User: What is the target, and where does the binder sit?

Advisor: It is an IS200/IS605 family transposase from a Gemmatimonadota bacterium. The 64-residue minibinder pairs its third strand with a target strand, beside a target helix, and lays its second helix across the target's sheet. All structures and outcomes here are computed, not measured.

User: The target sequence is: MRVRGGRPSVEPRGTAAGLTHPKGRRVRQRGPHKACGLYAHITWHTWRRVPQVRKSDVAAITATVLDAAERCGVRVHAQAVLSDHVHVVVSYAPHVALASFIRHSKSESARRINAARVDAQRIRWCRGYYAGSLSRRDVGPARSYLALQFQRHPNRIPC

The starting binder, our first template, is: MAYETFETPNGWVIIVFDENDLVRASFFIRDEEIFRAMLESLKKGSSPAELFQLLIKLIEEEEQ

What is the verdict on Phe28→Ile with Phe35→Ile? Binder Phe28, in strand 3, touches target Thr62, Leu66, Ala78 and Gln79; Phe35, in helix 1, has no steady contact.

Advisor: Predicted to be detrimental. No reliable pose emerges. Position 28 may need an aromatic ring, though either replacement could be responsible.

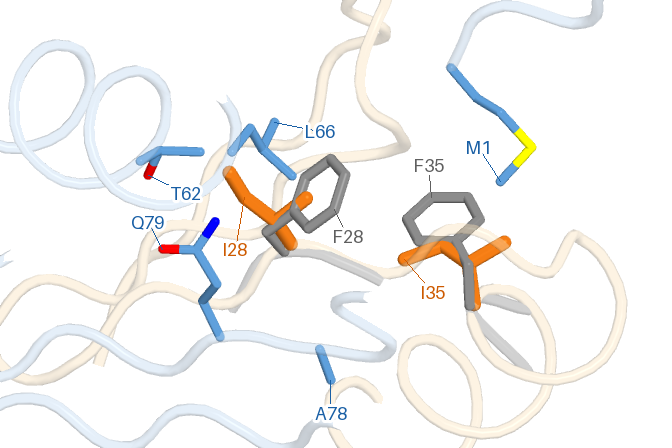
Phe28→Ile and Phe35→Ile, old side chains gray and new orange, with target Met1, Thr62, Leu66, Ala78 and Gln79 in blue. Here and below, any dashes link polar atoms that lie close in one sampled model; the discussion ignores those that don't recur across predictions.

User: Would Ser26→Trp with Glu63→Met give a stronger or weaker predicted binder? Ser26, in strand 3, touches target Val58 and pairs backbones with Val81; Glu63, in helix 2, meets target Tyr39.

Advisor: Weaker, by prediction. The variant cannot be placed confidently, perhaps because tryptophan crowds the paired strands.

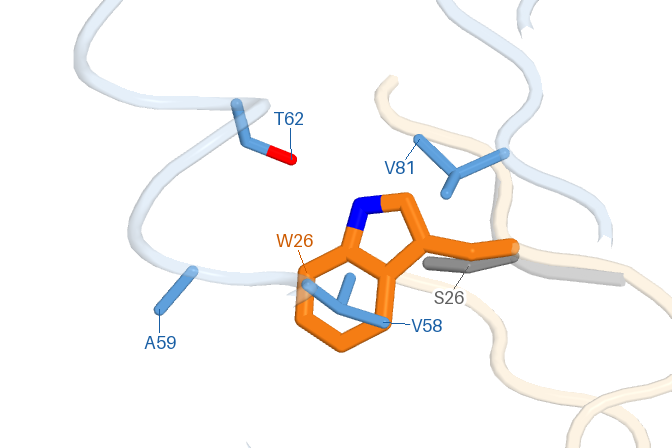
Ser26→Trp with target Val58, Ala59, Thr62 and Val81.

User: How would Ser26→Val with Glu63→Ser fare, at those same contacts?

Advisor: Likely worse than the template. The pose is again uncertain. Even valine may be too bulky, though its effect isn't isolated.

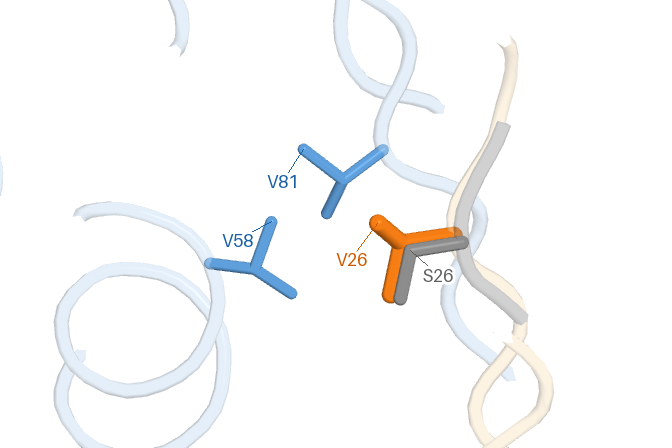
Ser26→Val with target Val58 and Val81.

User: Verdict on Ala2→Gly with Val23→Leu? Ala2, in strand 1, has no steady contact; loop residue Val23 rests on target Lys55 and Val58.

Advisor: Predicted to be highly beneficial, so this becomes the template. Leu23 keeps those partners, the pose shifts, and binder Asp21 gains a salt bridge to target Lys55. Leucine's longer reach may seat the loop better, though Gly2 could contribute.

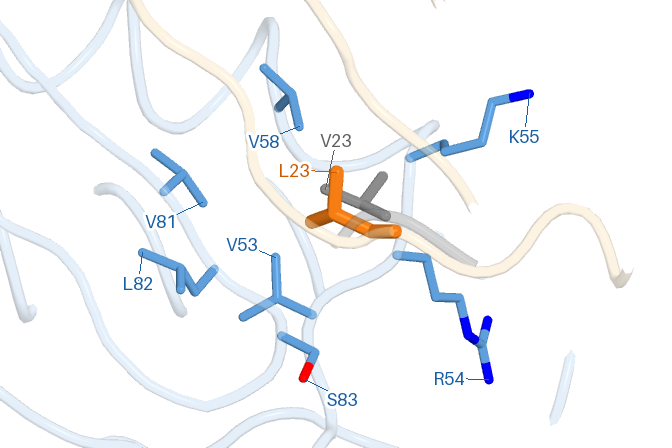
Val23→Leu with target Lys55, Val58 and their neighbours.

User: Is predicted binding stronger or weaker with Glu4→Asp and Leu39→Glu? Glu4, in strand 1, grazes target Lys55; Leu39, in helix 1, has no lasting contact.

Advisor: Neither; predicted binding is comparable, and the template stays. Neither new residue engages the target, so little seems at stake.

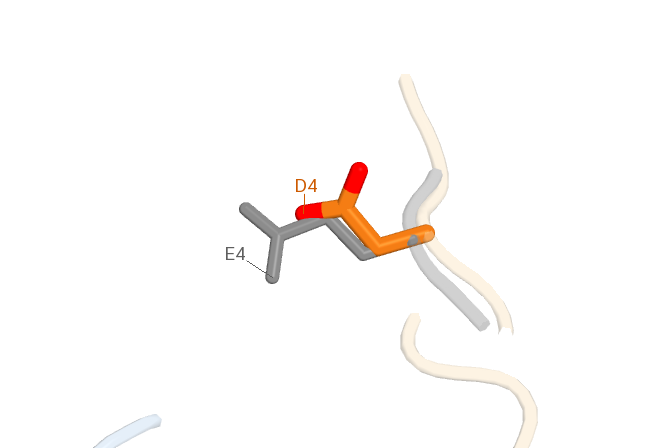
Glu4→Asp, with no target residue close enough to draw.

User: How would Gln64→Leu fare? This terminal residue only brushes target Arg136.

Advisor: Likely better than the template, which it replaces. Leu64 settles against target Tyr39, Leu134, Ser135 and Arg136. In this setting, a nonpolar side chain probably covers that partly hydrophobic patch better.

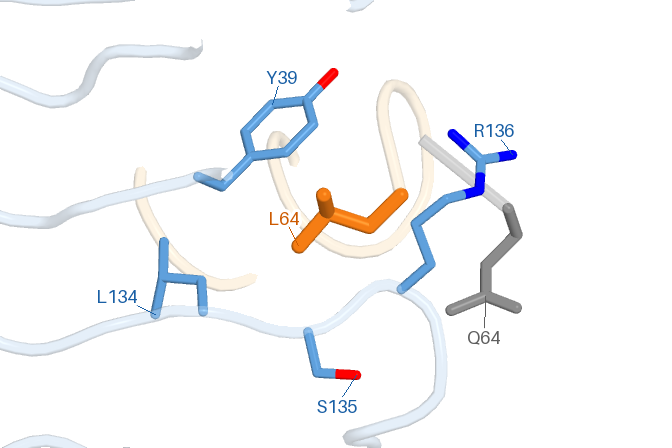
Gln64→Leu with target Tyr39, Leu134, Ser135 and Arg136.

User: Verdict on Pro9→Ile with Leu64→Arg? Loop residue Pro9 has no steady partner; Leu64 holds the patch just described.

Advisor: Detrimental, as modelled. Neither new residue holds a contact. Arginine may suit a greasy patch beside target Arg136 poorly, and removing proline could also loosen its loop.

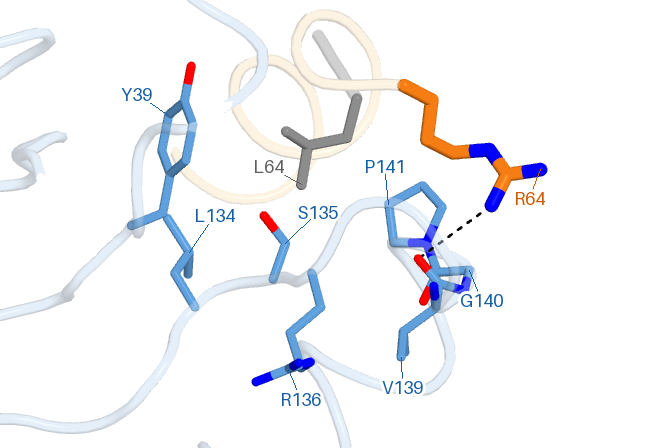
Leu64→Arg with target Tyr39, Leu134, Arg136 and their neighbours.

User: Is a stronger or weaker binder expected with Asn10→Gln and Ile56→Met? Loop residue Asn10 touches target Leu66; Ile56, in helix 2, just reaches target Val89.

Advisor: Stronger, by prediction, and both carry forward. Gln10 keeps its partner, while Met56 lies against target His41 and Val89. Binder Ile15 gains target Val58, and binder Phe52 leaves His41. Flexible methionine may fit the sheet better, but neither replacement is tested alone.

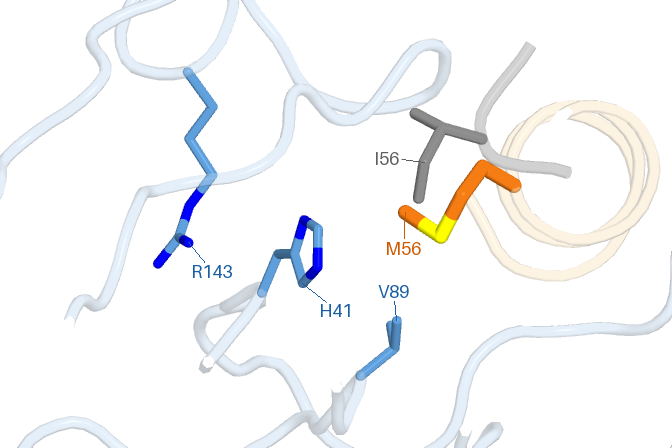
Ile56→Met with target His41, Val89 and Arg143.

User: How would Glu4→Asp with Phe28→Tyr fare? Glu4 now forms a salt bridge with target Lys55; Phe28 touches target Thr62, Leu66, Val76, Ala78 and Gln79.

Advisor: Likely on par with the template, which stays. Asp4 loses the bridge and binder Ile15 leaves target Val58, but Tyr28 keeps phenylalanine's contacts, suggesting that either ring serves.

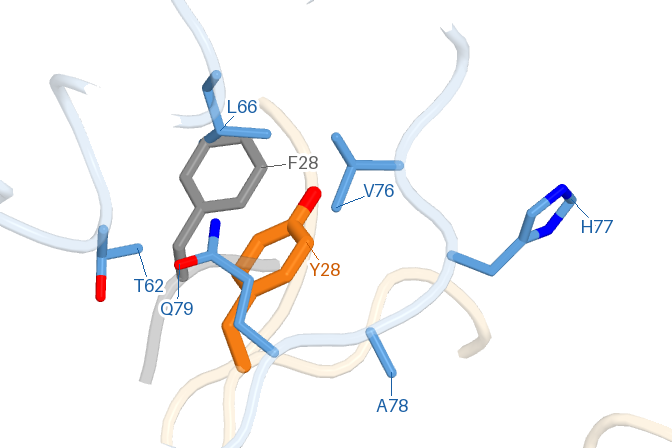
Phe28→Tyr with target Thr62, Leu66 and Val76 through Gln79.

User: Verdict on Glu7→Gln with Glu33→Arg? Glu7, in strand 1, skims target Arg4 and Arg7; Glu33, in helix 1, has no steady contact.

Advisor: Predicted to be neutral, so neither is kept. Gln7 has no partner, and Arg33 sits near target Arg28, where the like charges seem tolerated.

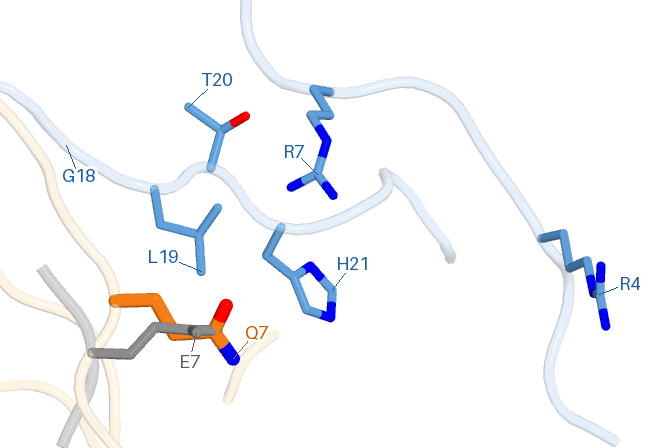
Glu7→Gln with target Arg4, Arg7 and Gly18 through His21.

User: Is modelled binding stronger or weaker with Thr5→Trp and Phe28→Trp? Thr5, in strand 1, grazes target Met1 and Arg2; Phe28 still lies between the target's helix and strand.

Advisor: Stronger, as computed, giving a new template. Trp28 keeps the old contacts and adds target His77, while Trp5 has no steady partner. Binder Met1 and Tyr3 gain backbone hydrogen bonds to target Arg2 and Arg4, and binder Phe52 regains target His41, though binder Gln10, Ile15 and Leu64 lose some packing. The larger ring, the new backbone pairing or both may explain the gain.

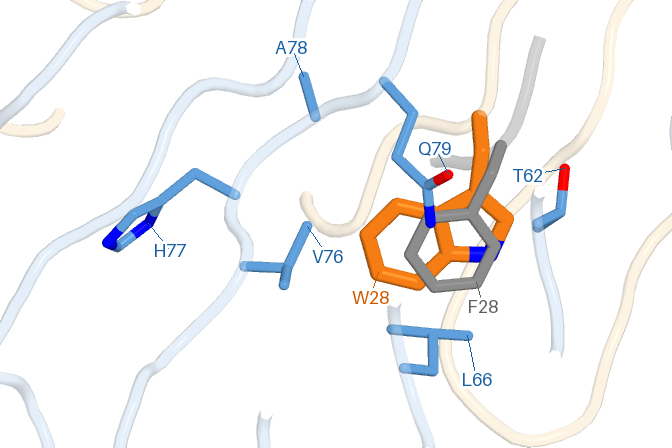
Phe28→Trp with target Thr62, Leu66 and Val76 through Gln79.

User: How would Ser26→Ile alone fare? Ser26 still touches target Val58 and pairs with Val81.

Advisor: Likely far worse than the template. No dependable pose remains. Together with the tryptophan and valine variants, this suggests that strand pairing leaves room only for a small side chain.

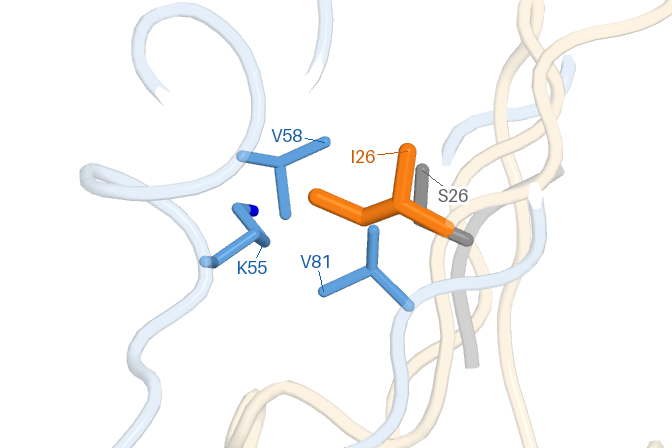
Ser26→Ile with target Lys55, Val58 and Val81.

User: Verdict on Leu23→Asp with Gly45→Trp? Leu23 now nestles among target Val53, Arg54, Lys55, Val58, Val81 and Leu82; loop residue Gly45 brushes target Met1.

Advisor: Predicted to be detrimental. Asp23 loses those contacts, Trp45 meets target Gly6 and Arg7, and the N-terminal backbone pairing disappears. A carboxylate probably suits the largely hydrophobic pocket poorly, though Trp45 may share the blame.

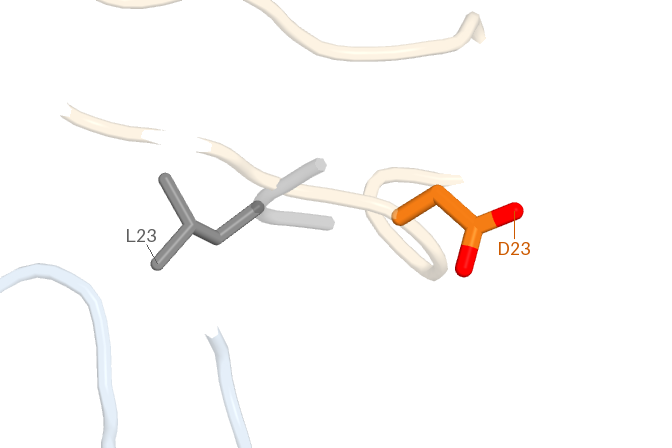
Leu23→Asp, with no target residue close enough to draw.

User: Is predicted binding stronger or weaker with Phe27→Ser and Trp28→Ile? In strand 3, Phe27 covers target Ala80, and Trp28 spans target Thr62, Leu66 and Val76 through Gln79.

Advisor: Far weaker, by prediction. Ser27 loses contact, and Ile28 keeps only target Leu66, giving up the backbone bond to Gln79. The rings probably anchor this strand, though their contributions aren't separated.

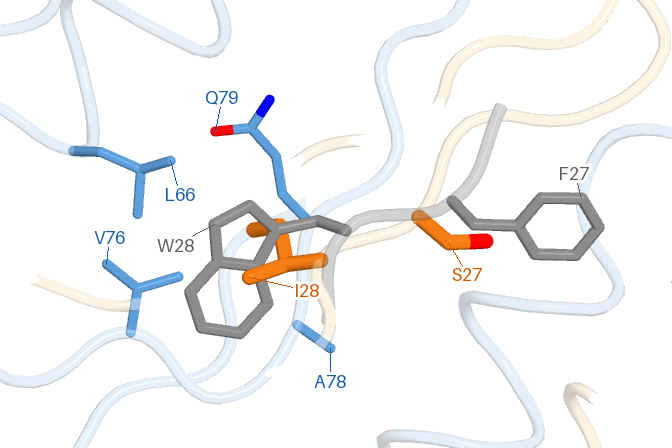
Trp28→Ile and Phe27→Ser with target Leu66, Val76, Ala78 and Gln79.

User: How would Glu62→Lys with Glu63→Gln fare? In helix 2, Glu62 grazes target Arg28; Glu63 touches target Tyr39 and His77, its backbone hydrogen-bonding to Tyr39.

Advisor: Likely on par, so the template stays. Lys62 has no partner, and Gln63 retains only packing against Tyr39. Neither negative charge appears essential.

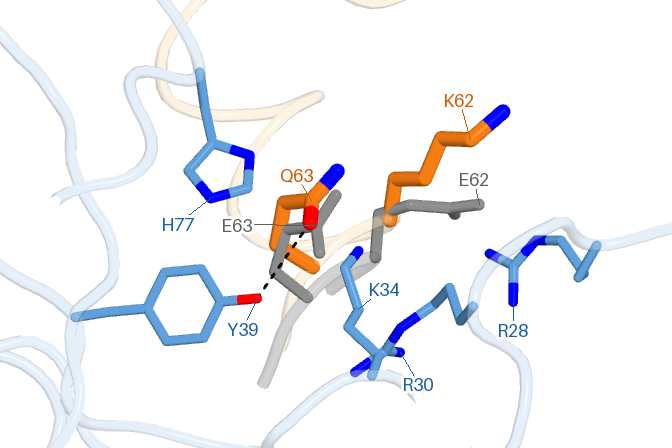
Glu63→Gln and Glu62→Lys with target residues including Arg28, Tyr39 and His77.

User: Verdict on Glu33→Arg with Leu64→Gln? Glu33 now forms a salt bridge with target Arg26; Leu64 touches target Tyr39 and Leu134.

Advisor: Neutral, as modelled, and not kept. The bridge goes, and Gln64 merely brushes target Gln29. The contacts don't explain why leucine helps earlier yet seems dispensable here.

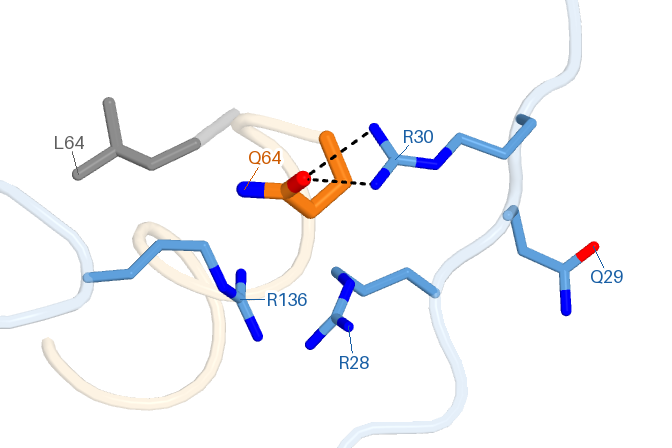
Leu64→Gln with target Arg28, Gln29, Arg30 and Arg136.

User: Is a stronger or weaker binder predicted with Arg30→Glu and Glu63→Leu? Binder loop residue Arg30 lies against target Arg75 and hydrogen-bonds to the backbones of Val76 and His77; Glu63 meets target Tyr39 and His77.

Advisor: Neither; expected binding is comparable, and the template stays. Glu30 forms a salt bridge with Arg75 and keeps the His77 backbone bond. Leu63 touches Tyr39, but binder Leu64 loses its packing, so gains and losses may cancel.

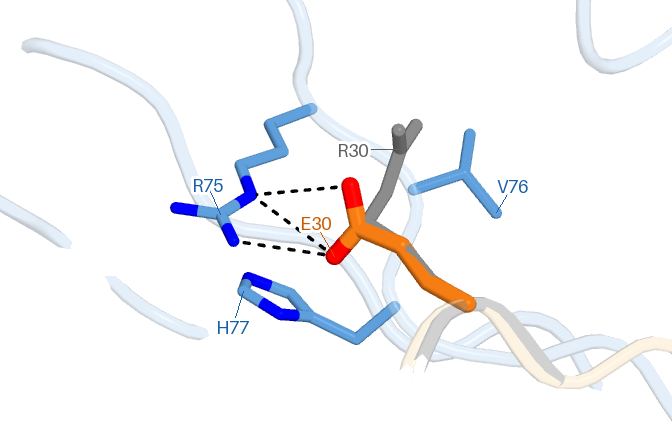
Arg30→Glu with target Arg75, Val76 and His77.

User: How would Tyr3→Phe with Glu63→Ile fare? Tyr3, in strand 1, touches target Val3 and pairs with Arg4; Glu63 sits as before.

Advisor: Likely level with the template, which stays. Phe3 loses its contacts, while Ile63 still touches target Tyr39. Position 3's contacts seem to add little.

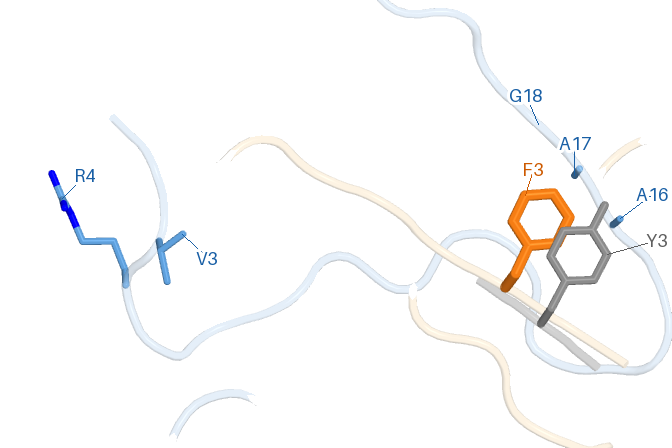
Tyr3→Phe with target Val3, Arg4 and Ala16 through Gly18.

User: Verdict on Trp5→Ser with Glu33→Arg? Trp5 has no steady contact; Glu33 bridges to target Arg26.

Advisor: Predicted to be neutral, and not kept. Neither new residue engages the target, and the N-terminal pairing is lost. This hints that Trp28 matters more than Trp5 in their joint gain.

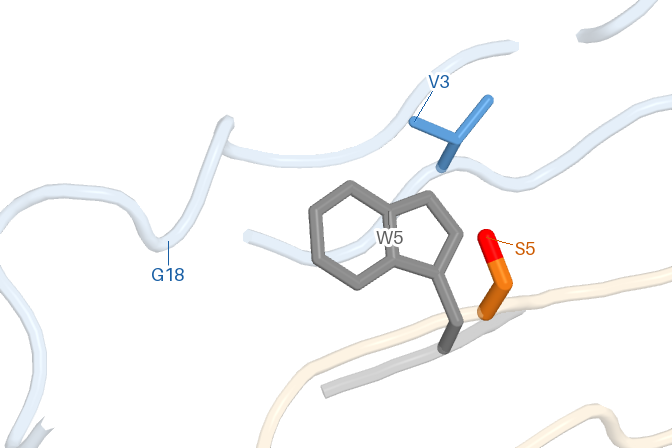
Trp5→Ser with target Val3 and Gly18.

User: Which design is best overall?

Advisor: The one carrying Ala2→Gly, Thr5→Trp, Asn10→Gln, Val23→Leu, Phe28→Trp, Ile56→Met and Gln64→Leu. It is predicted to be far better than the start, with a confidently modelled interface.

Its sequence is: MGYEWFETPQGWVIIVFDENDLLRASFWIRDEEIFRAMLESLKKGSSPAELFQLLMKLIEEEEL

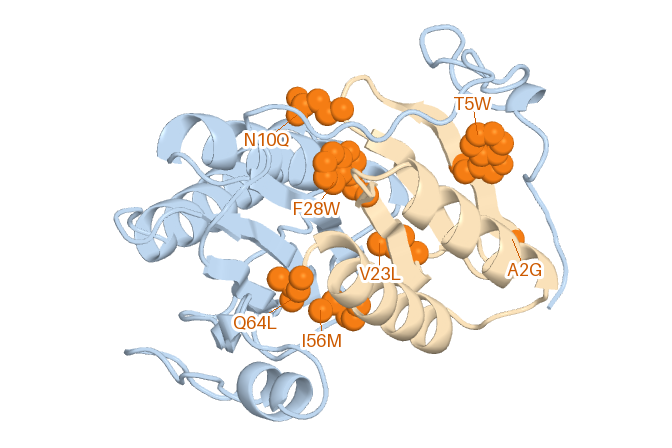
The final complex, target pale blue and binder pale orange, with side chains that differ from the start as orange spheres.

User: What does this target want from a binder?

Advisor: The predictions favor backbone pairing from binder positions 26, 28 and 30 to target Val81, Gln79 and His77. Along that stretch, they favor small serine at 26, phenylalanine retained at 27, and an aromatic ring at 28, probably best as tryptophan, reaching target Thr62 and Leu66. Leucine at 23 suits the pocket around target Val58 and Val81.

They also favor a nonpolar helix face, with binder Phe52, Leu55, Met56 and Ile59 covering target His41, Ala78, Ala80, His87 and Val89, although only position 56 is varied. Leucine at 64 helps in one setting, while the N-terminal pairing and the charges at binder positions 4, 30, 33, 62 and 63 appear negotiable.

They disfavor bulky or β-branched residues at 26 and, on the evidence of paired replacements, loss of the rings at 27 and 28, aspartate at 23 and arginine at 64.